User: The target is Pseudonocardia PqqD, the pyrroloquinoline quinone biosynthesis peptide chaperone: MREISGDARPRLGPHVRMRPDRATGGYVLLGPETVVVLNQTGHAVLRLCDGERTVDQIVTSLVAGFDGAEEQTIRGQVHDYLARLADRNLVAL

The starting antibody Fv is: VH: EVTLKESGPALVKPTQTLTLTCTFSGFSLSTDGEGVGWIRQPPGKALEWLANIHSNDLKFYNPSLKNRLTISKDTSKNQVVLTMTNMDPVDTATYYCARIKLLYFDVWGQGTMVTVSS VL: DIQMTQSPSSLSASVGDRVTITCLASEDIDGALAWYQQKPGKAPKLLIYAASTLESGVPSRFSGSGSGTDYTLTISSLQPEDFATYYCQQYWITPLTFGGGTKVEIK

Structure prediction before any mutation:
Amino acid sequence: MREISGDARPRLGPHVRMRPDRATGGYVLLGPETVVVLNQTGHAVLRLCDGERTVDQIVTSLVAGFDGAEEQTIRGQVHDYLARLADRNLVAL
Amino acid sequence: EVTLKESGPALVKPTQTLTLTCTFSGFSLSTDGEGVGWIRQPPGKALEWLANIHSNDLKFYNPSLKNRLTISKDTSKNQVVLTMTNMDPVDTATYYCARIKLLYFDVWGQGTMVTVSS
Amino acid sequence: DIQMTQSPSSLSASVGDRVTITCLASEDIDGALAWYQQKPGKAPKLLIYAASTLESGVPSRFSGSGSGTDYTLTISSLQPEDFATYYCQQYWITPLTFGGGTKVEIK
Repeated sequence: MREISGDARPRLGPHVRMRPDRATGGYVLLGPETVVVLNQTGHAVLRLCDGERTVDQIVTSLVAGFDGAEEQTIRGQVHDYLARLADRNLVAL
Repeated sequence: EVTLKESGPALVKPTQTLTLTCTFSGFSLSTDGEGVGWIRQPPGKALEWLANIHSNDLKFYNPSLKNRLTISKDTSKNQVVLTMTNMDPVDTATYYCARIKLLYFDVWGQGTMVTVSS
Repeated sequence: DIQMTQSPSSLSASVGDRVTITCLASEDIDGALAWYQQKPGKAPKLLIYAASTLESGVPSRFSGSGSGTDYTLTISSLQPEDFATYYCQQYWITPLTFGGGTKVEIK
């Protein structure tokens, strides 16, 4: 639903950080009163959200890093994760 | 070998504060990644999440009850304490504590029934 | 908050039947879904996490599937000990929320 420009430079929201979950080997995103469980794709997207990379650059990096990945599929996943988390103020666009 | 057991009063009067203790064994809240949550179930009704506490002192509360709930831990005693203020008859339920994995609950205590009545 | 809608609320089936229970999330939960079994007077027991992964010690007749918003618990051949209420739970994001439950009764 939310449109996200390829030129946007996403970063984690204020007081938001990503932590490993040692019991499962997964990752969580910690907000002030919120926890989100990240799947493999969510983790891969958010580790590249440094406020310096554009969405286009994030997509390019992910396509290069995953065997058999199609750019349009990766772009859709990036858009979905960023939009859902931005709606909750866990990501800043 | 992981076990948890709830303890506290079976009967509470309206407006009083409920204090429940979860005593557990087979894991420690000094271990990174561990946590304990509280869930309740009114008689014949569905489960409702109340609060979580994790080994790193992060705490998360059901926002519908946030002003009424306080969760704390005593790592040396393997205990977690839940306090719920201003009890009302609608809070009559079985209260469970459970071990957290990520944010699901893999081992549950037997539950303790709390009745709120005059 | 993510609402979890279970269906049916109850069902009756015979021993040996295939039973299917569904859980619908109000938004995508990325497969972060657990299933619990609860027998009368007992605490819930974890059956499945991550939508489809069986907890250790759970019989192989239980399986989970689904993605996005739609999830299913299947019992391939109902046994007398499967007589219980089943709950789904999303754990993608706090607040953690449970489905309303599905009571499975034997005919």

Model: All structures and binding effects here are computed predictions, not experimental measurements.

User: Numbering each chain sequentially, with H: and L: for the antibody's heavy and light chains and no prefix for the target, the first step is H:L102Y + L:D30L. What happens?

Model: H:L102 rests against D21, T24 and V37, while L:D30 hydrogen-bonds to Y81 and pairs with R84. Predicted binding is about unchanged, so the start remains the working design. Tyrosine adds G26, V28 and a bond to the Y27 backbone, but leucine only touches Y81. Gains and losses may cancel.

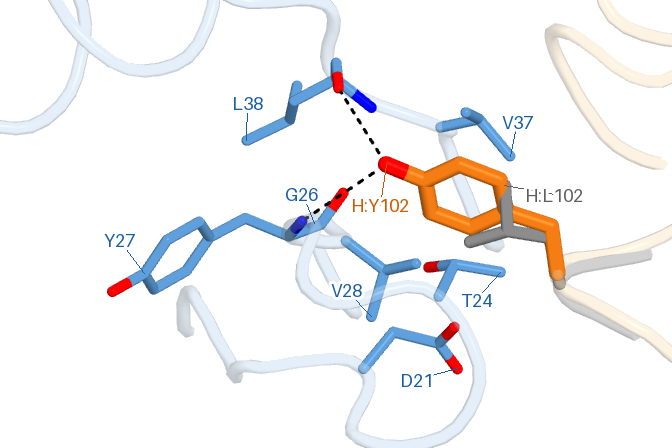
H:L102Y near D21, Y27 and V28, with the old side chain gray, the new orange and target residues blue. In every panel, a dashed line is a polar contact in that particular model; some don't hold up in repeat predictions, and the text doesn't count them.

User: What about H:L102Y + L:T94L?

Model: L:T94 touches V35 and bonds to its backbone through both main chain and hydroxyl. This pair underperforms in silico. Tyrosine makes the same gains, but leucine lacks the hydroxyl, a plausible cost, and the salt bridge between H:K66 and E33 disappears.

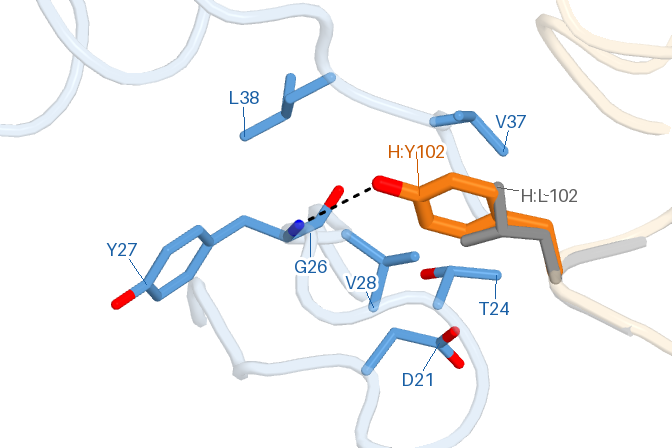
H:L102Y beside T24, G26 and V37.

User: And L:E27Y + L:Y91E?

Model: L:E27 forms a salt bridge with R88, and L:Y91 grazes V37. The variant is far less likely to bind, by the model. The new tyrosine reaches R84 and D87 but gives up the bridge, and a charge near nonpolar V37 may also hurt.

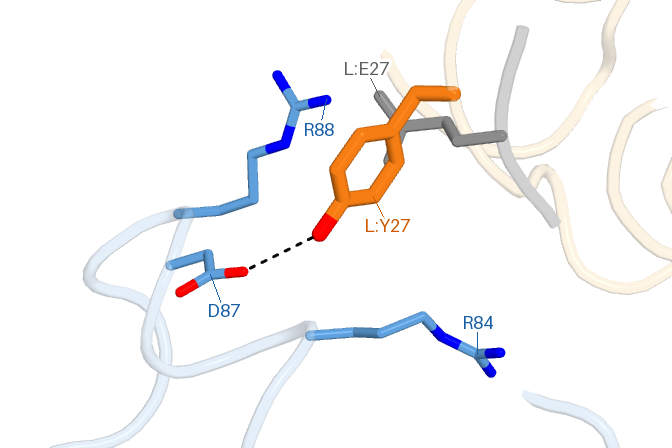
L:E27Y with R84, D87 and R88.

User: How does L:W92Y + L:T94E fare?

Model: L:W92 lies against V36 and R84 and pairs backbones with V37, while L:T94 holds V35. These replacements are expected to reduce affinity sharply. No reliable bound arrangement emerges, so contacts cannot explain why.

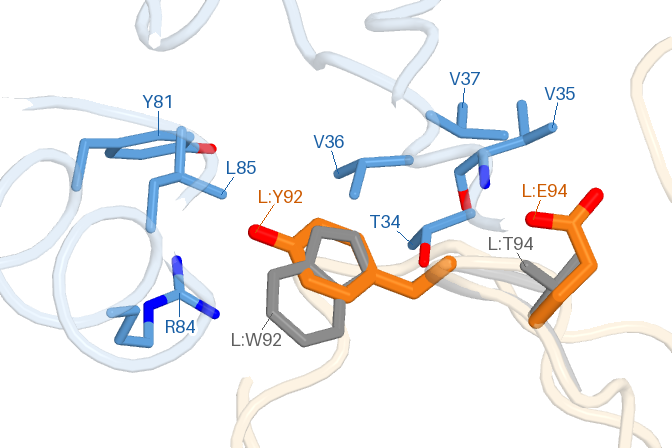
L:W92Y + L:T94E overlaid on the earlier design's pose, near V35, V36 and R84.

User: What does L:D28S + L:I93V do?

Model: L:D28 touches R84 and sits near the like-charged D80; L:I93 contacts T34, V36 and R88. The pair performs about equally in silico and is not kept. Serine removes the repulsion but stops packing against R84, and valine loses T34, perhaps an even trade.

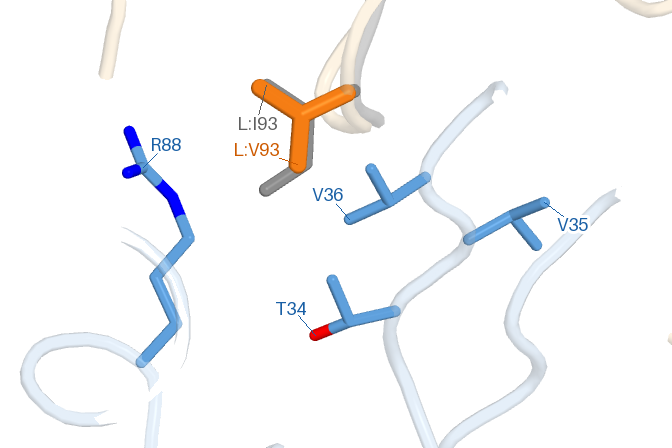
L:I93V among T34, V36 and R88.

User: And L:W92M alone?

Model: Replacing the ring that meets V36 and R84 is expected to reduce affinity greatly. Methionine keeps the backbone bond to V37 but neither packing contact, suggesting that the broad aromatic surface matters.

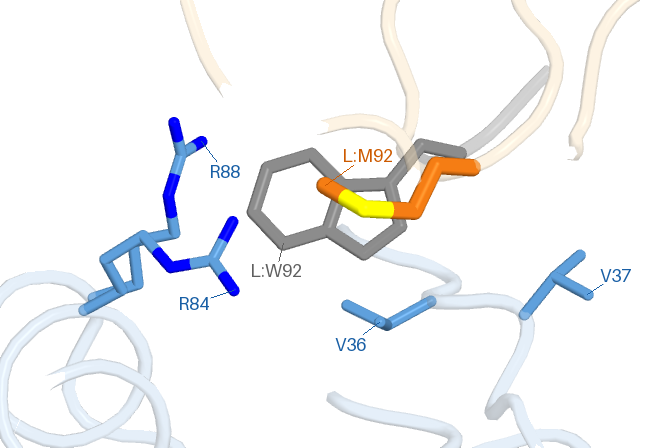
L:W92M near V36, V37 and R84.

User: What about L:D28Q?

Model: This changes the aspartate lying against R84 and near D80. It outperforms in silico and becomes the working design. Glutamine sheds the charge and keeps the backbone bond to R84 and, unlike serine, the packing. That probably outweighs losing the bond between L:D30 and Y81.

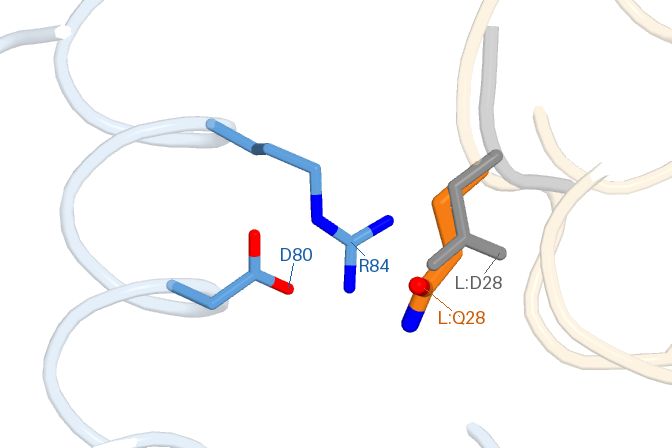
L:D28Q beside D80 and R84.

User: How about L:Q28D + L:W92F?

Model: Both outgoing residues touch R84, and the tryptophan also covers V36. By the model, the result is less likely to bind. Phenylalanine keeps V36 but misses R84. Its effect cannot be separated from undoing the previous gain.

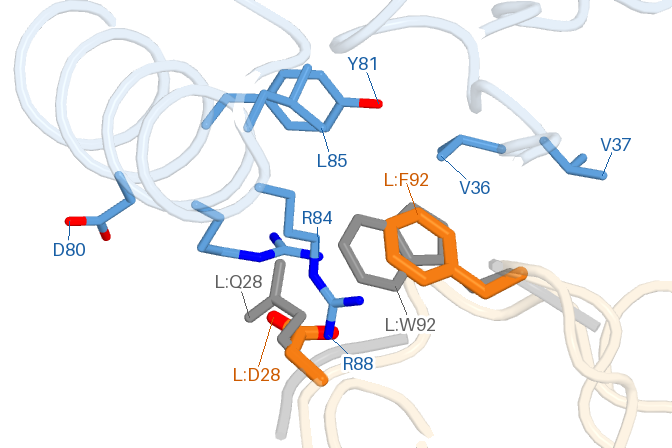
L:Q28D + L:W92F with V36, D80 and R84.

User: What comes of L:D30E + L:T94Q?

Model: L:D30 pairs with R84, and the L:T94 hydroxyl bonds to V35. This step underperforms in silico. Glutamate keeps its bridge and adds N39 and Y81, while glutamine gains a backbone bond with T34. Losing the hydroxyl bond may outweigh these additions.

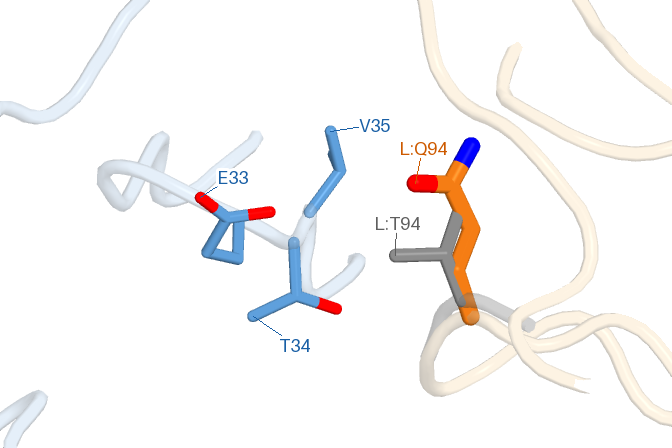
L:T94Q alongside E33, T34 and V35.

User: And H:N56D + L:E55Q?

Model: H:N56 only brushes R19, and L:E55 has no lasting target contact. The pair is expected to enhance affinity, and both join the working design. H:D56 forms a salt bridge with R19, and L:Q28 gains a bond to D80. The bridge is the likelier cause, since L:Q55 stays unengaged, but neither replacement is tested alone.

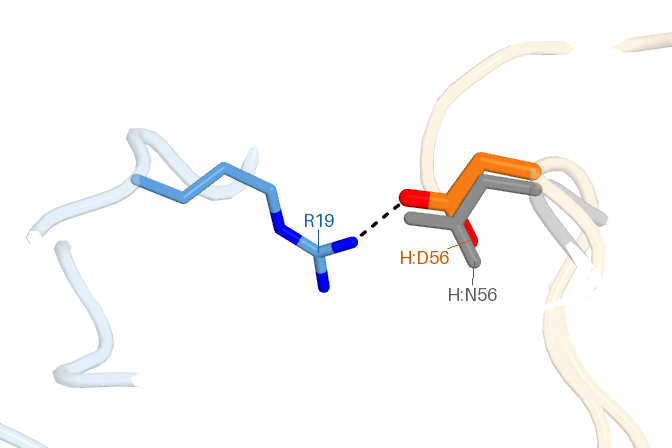
H:N56D next to R19.

User: What happens with L:Q28D + L:T94L?

Model: L:Q28 now engages D80 and R84, while L:T94 grips V35. The variant underperforms badly in silico. Aspartate gains a bridge to R84 but faces D80 with like charge, and leucine forfeits the hydroxyl bond. Both costs probably contribute.

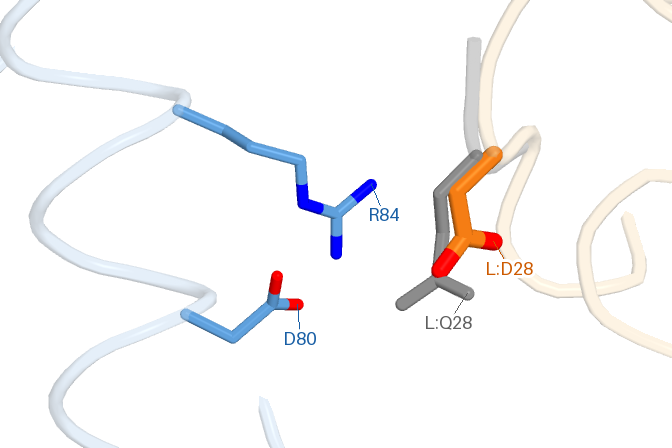
L:Q28D near D80 and R84.

User: And with L:I93F + L:T94G?

Model: L:I93 sits against T34, V36 and R88, beside the threonine holding V35. Binding becomes much less likely, by the model. The complex has no dependable pose, so crowding by phenylalanine or a loop loosened by glycine is only conjecture.

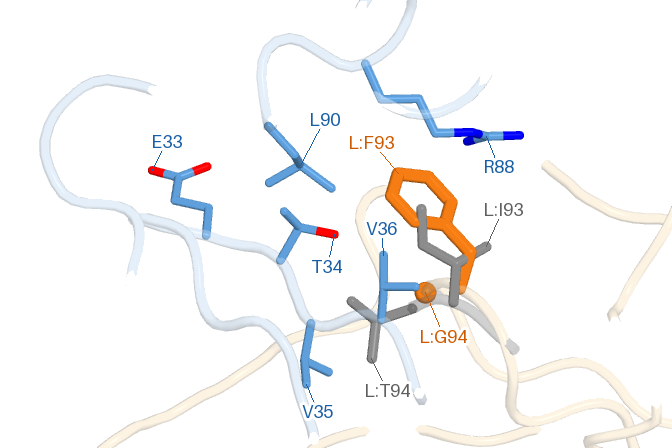
L:I93F + L:T94G with V35, V36 and R88.

User: How does H:D56N + L:W92F compare?

Model: H:D56 pairs with R19, and L:W92 currently touches V36, R84 and R88. This step is expected to reduce affinity. The bridge vanishes and the smaller ring loses both arginines; either could be responsible.

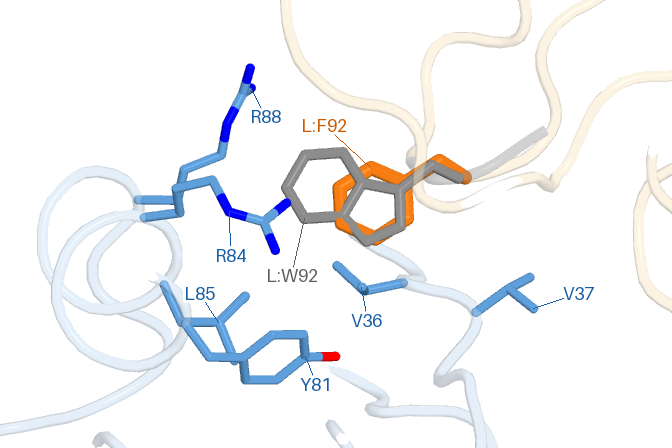
L:W92F among V36, R84 and R88.

User: What about L:W92Y + L:T94L?

Model: The outgoing residues hold the strand from V35 to V37, with tryptophan also reaching R84 and R88. A large reduction in affinity is expected. Backbone pairing survives and tyrosine hydrogen-bonds to R84, but that apparently cannot replace the arginine packing and threonine's hydroxyl bond.

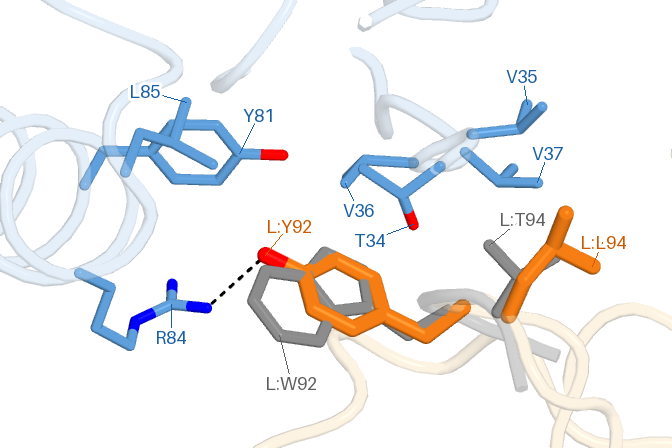
L:W92Y + L:T94L near V35, V36, V37 and R84.

User: And L:T94L by itself?

Model: This isolates the threonine bonded to V35. It underperforms in silico, though less severely than with L:Q28D or L:W92Y, implying that each adds its own cost. Leucine touches T34 and V35 and keeps the backbone pairing, so the missing hydroxyl bond is the likely weakness.

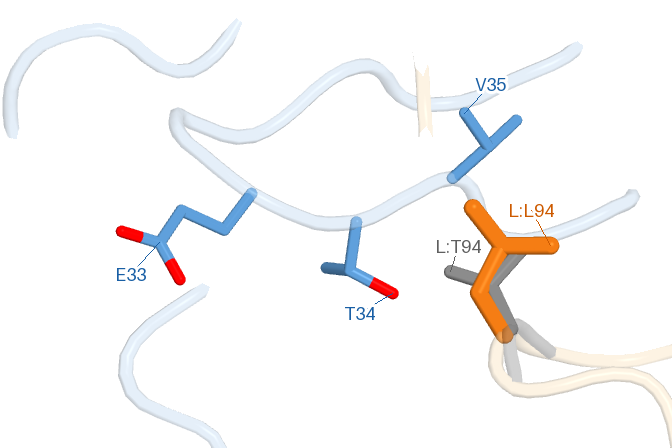
L:T94L beside T34 and V35.

User: What does H:L102W do?

Model: The leucine nestles among D21, T24 and V37. With tryptophan, the antibody is less likely to bind, by the model. The ring bonds to D21 and reaches V28 but leaves T24 and V37, and H:D32 stops packing against R22. It may be too bulky to sit as leucine does.

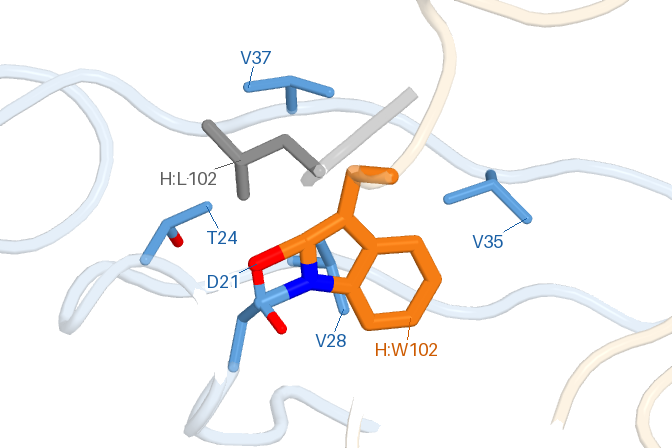
H:L102W with D21, T24, V28 and V37.

User: And H:F60V + H:K101R?

Model: H:F60 contacts E33 and V35, while H:K101 scarcely reaches A23. The pair outperforms in silico and is carried forward. Valine retains only V35, arginine settles against A23 and T24, and H:L58 gains R19, although L:Q28 loses its bond to D80. The added packing may explain the gain, but neither replacement can be credited separately.

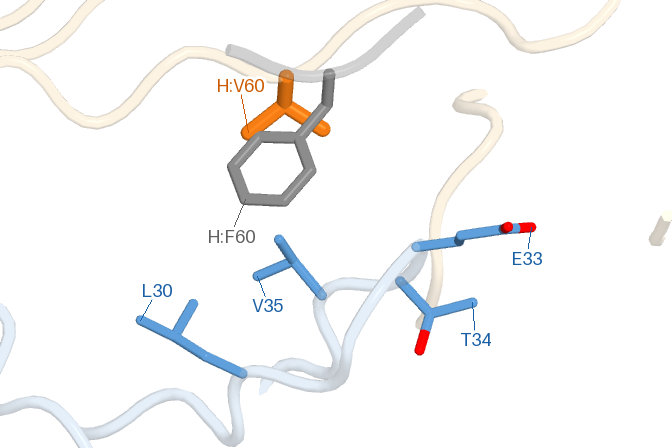
H:F60V near L30, E33 and V35.

User: Which design is best overall?

Model: The one carrying H:N56D + H:F60V + H:K101R + L:D28Q + L:E55Q. It is far more likely to bind than the start, by the model, and its interface is confidently predicted.

Its sequence is: VH: EVTLKESGPALVKPTQTLTLTCTFSGFSLSTDGEGVGWIRQPPGKALEWLANIHSDDLKVYNPSLKNRLTISKDTSKNQVVLTMTNMDPVDTATYYCARIRLLYFDVWGQGTMVTVSS VL: DIQMTQSPSSLSASVGDRVTITCLASEQIDGALAWYQQKPGKAPKLLIYAASTLQSGVPSRFSGSGSGTDYTLTISSLQPEDFATYYCQQYWITPLTFGGGTKVEIK

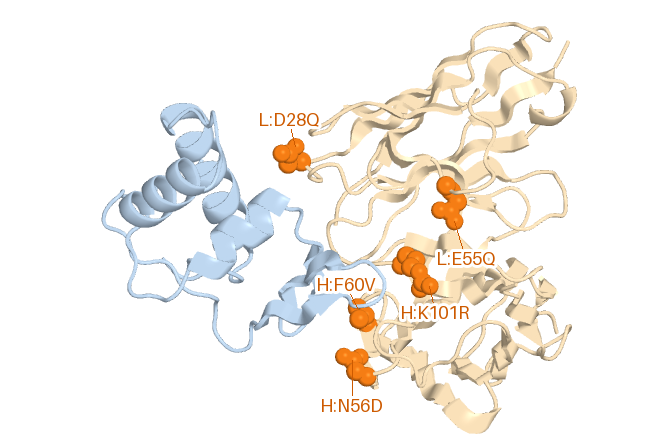
The whole final complex, with the target pale blue, the antibody pale orange and side chains differing from the start as orange spheres.

User: What does this target want from a binder?

Model: The predictions favor a light-chain CDR3 that pairs backbones with the target strand at V35 and V37. That loop does best with tryptophan's large ring at L:92 over V36, a branched aliphatic residue at L:93 against V36 and R88, and threonine at L:94, offering its hydroxyl to the V35 backbone. The heavy chain adds nonpolar cover, with H:L58 on L30 and H:V60, H:L102 and H:L103 around V35 and V37, while H:R101 reaches A23 and T24.

Around this core, the model favors acids facing the target's arginines: H:D56 with R19, H:D32 with R22, L:D30 with R84 and L:E27 with R88. At L:28, close to acidic D80, it prefers neutral glutamine.

The predictions argue against shrinking L:W92, replacing L:T94 or putting tryptophan at H:102. Giving up the bridges to R19 or R88 also looks unfavorable, though that evidence comes only from paired replacements.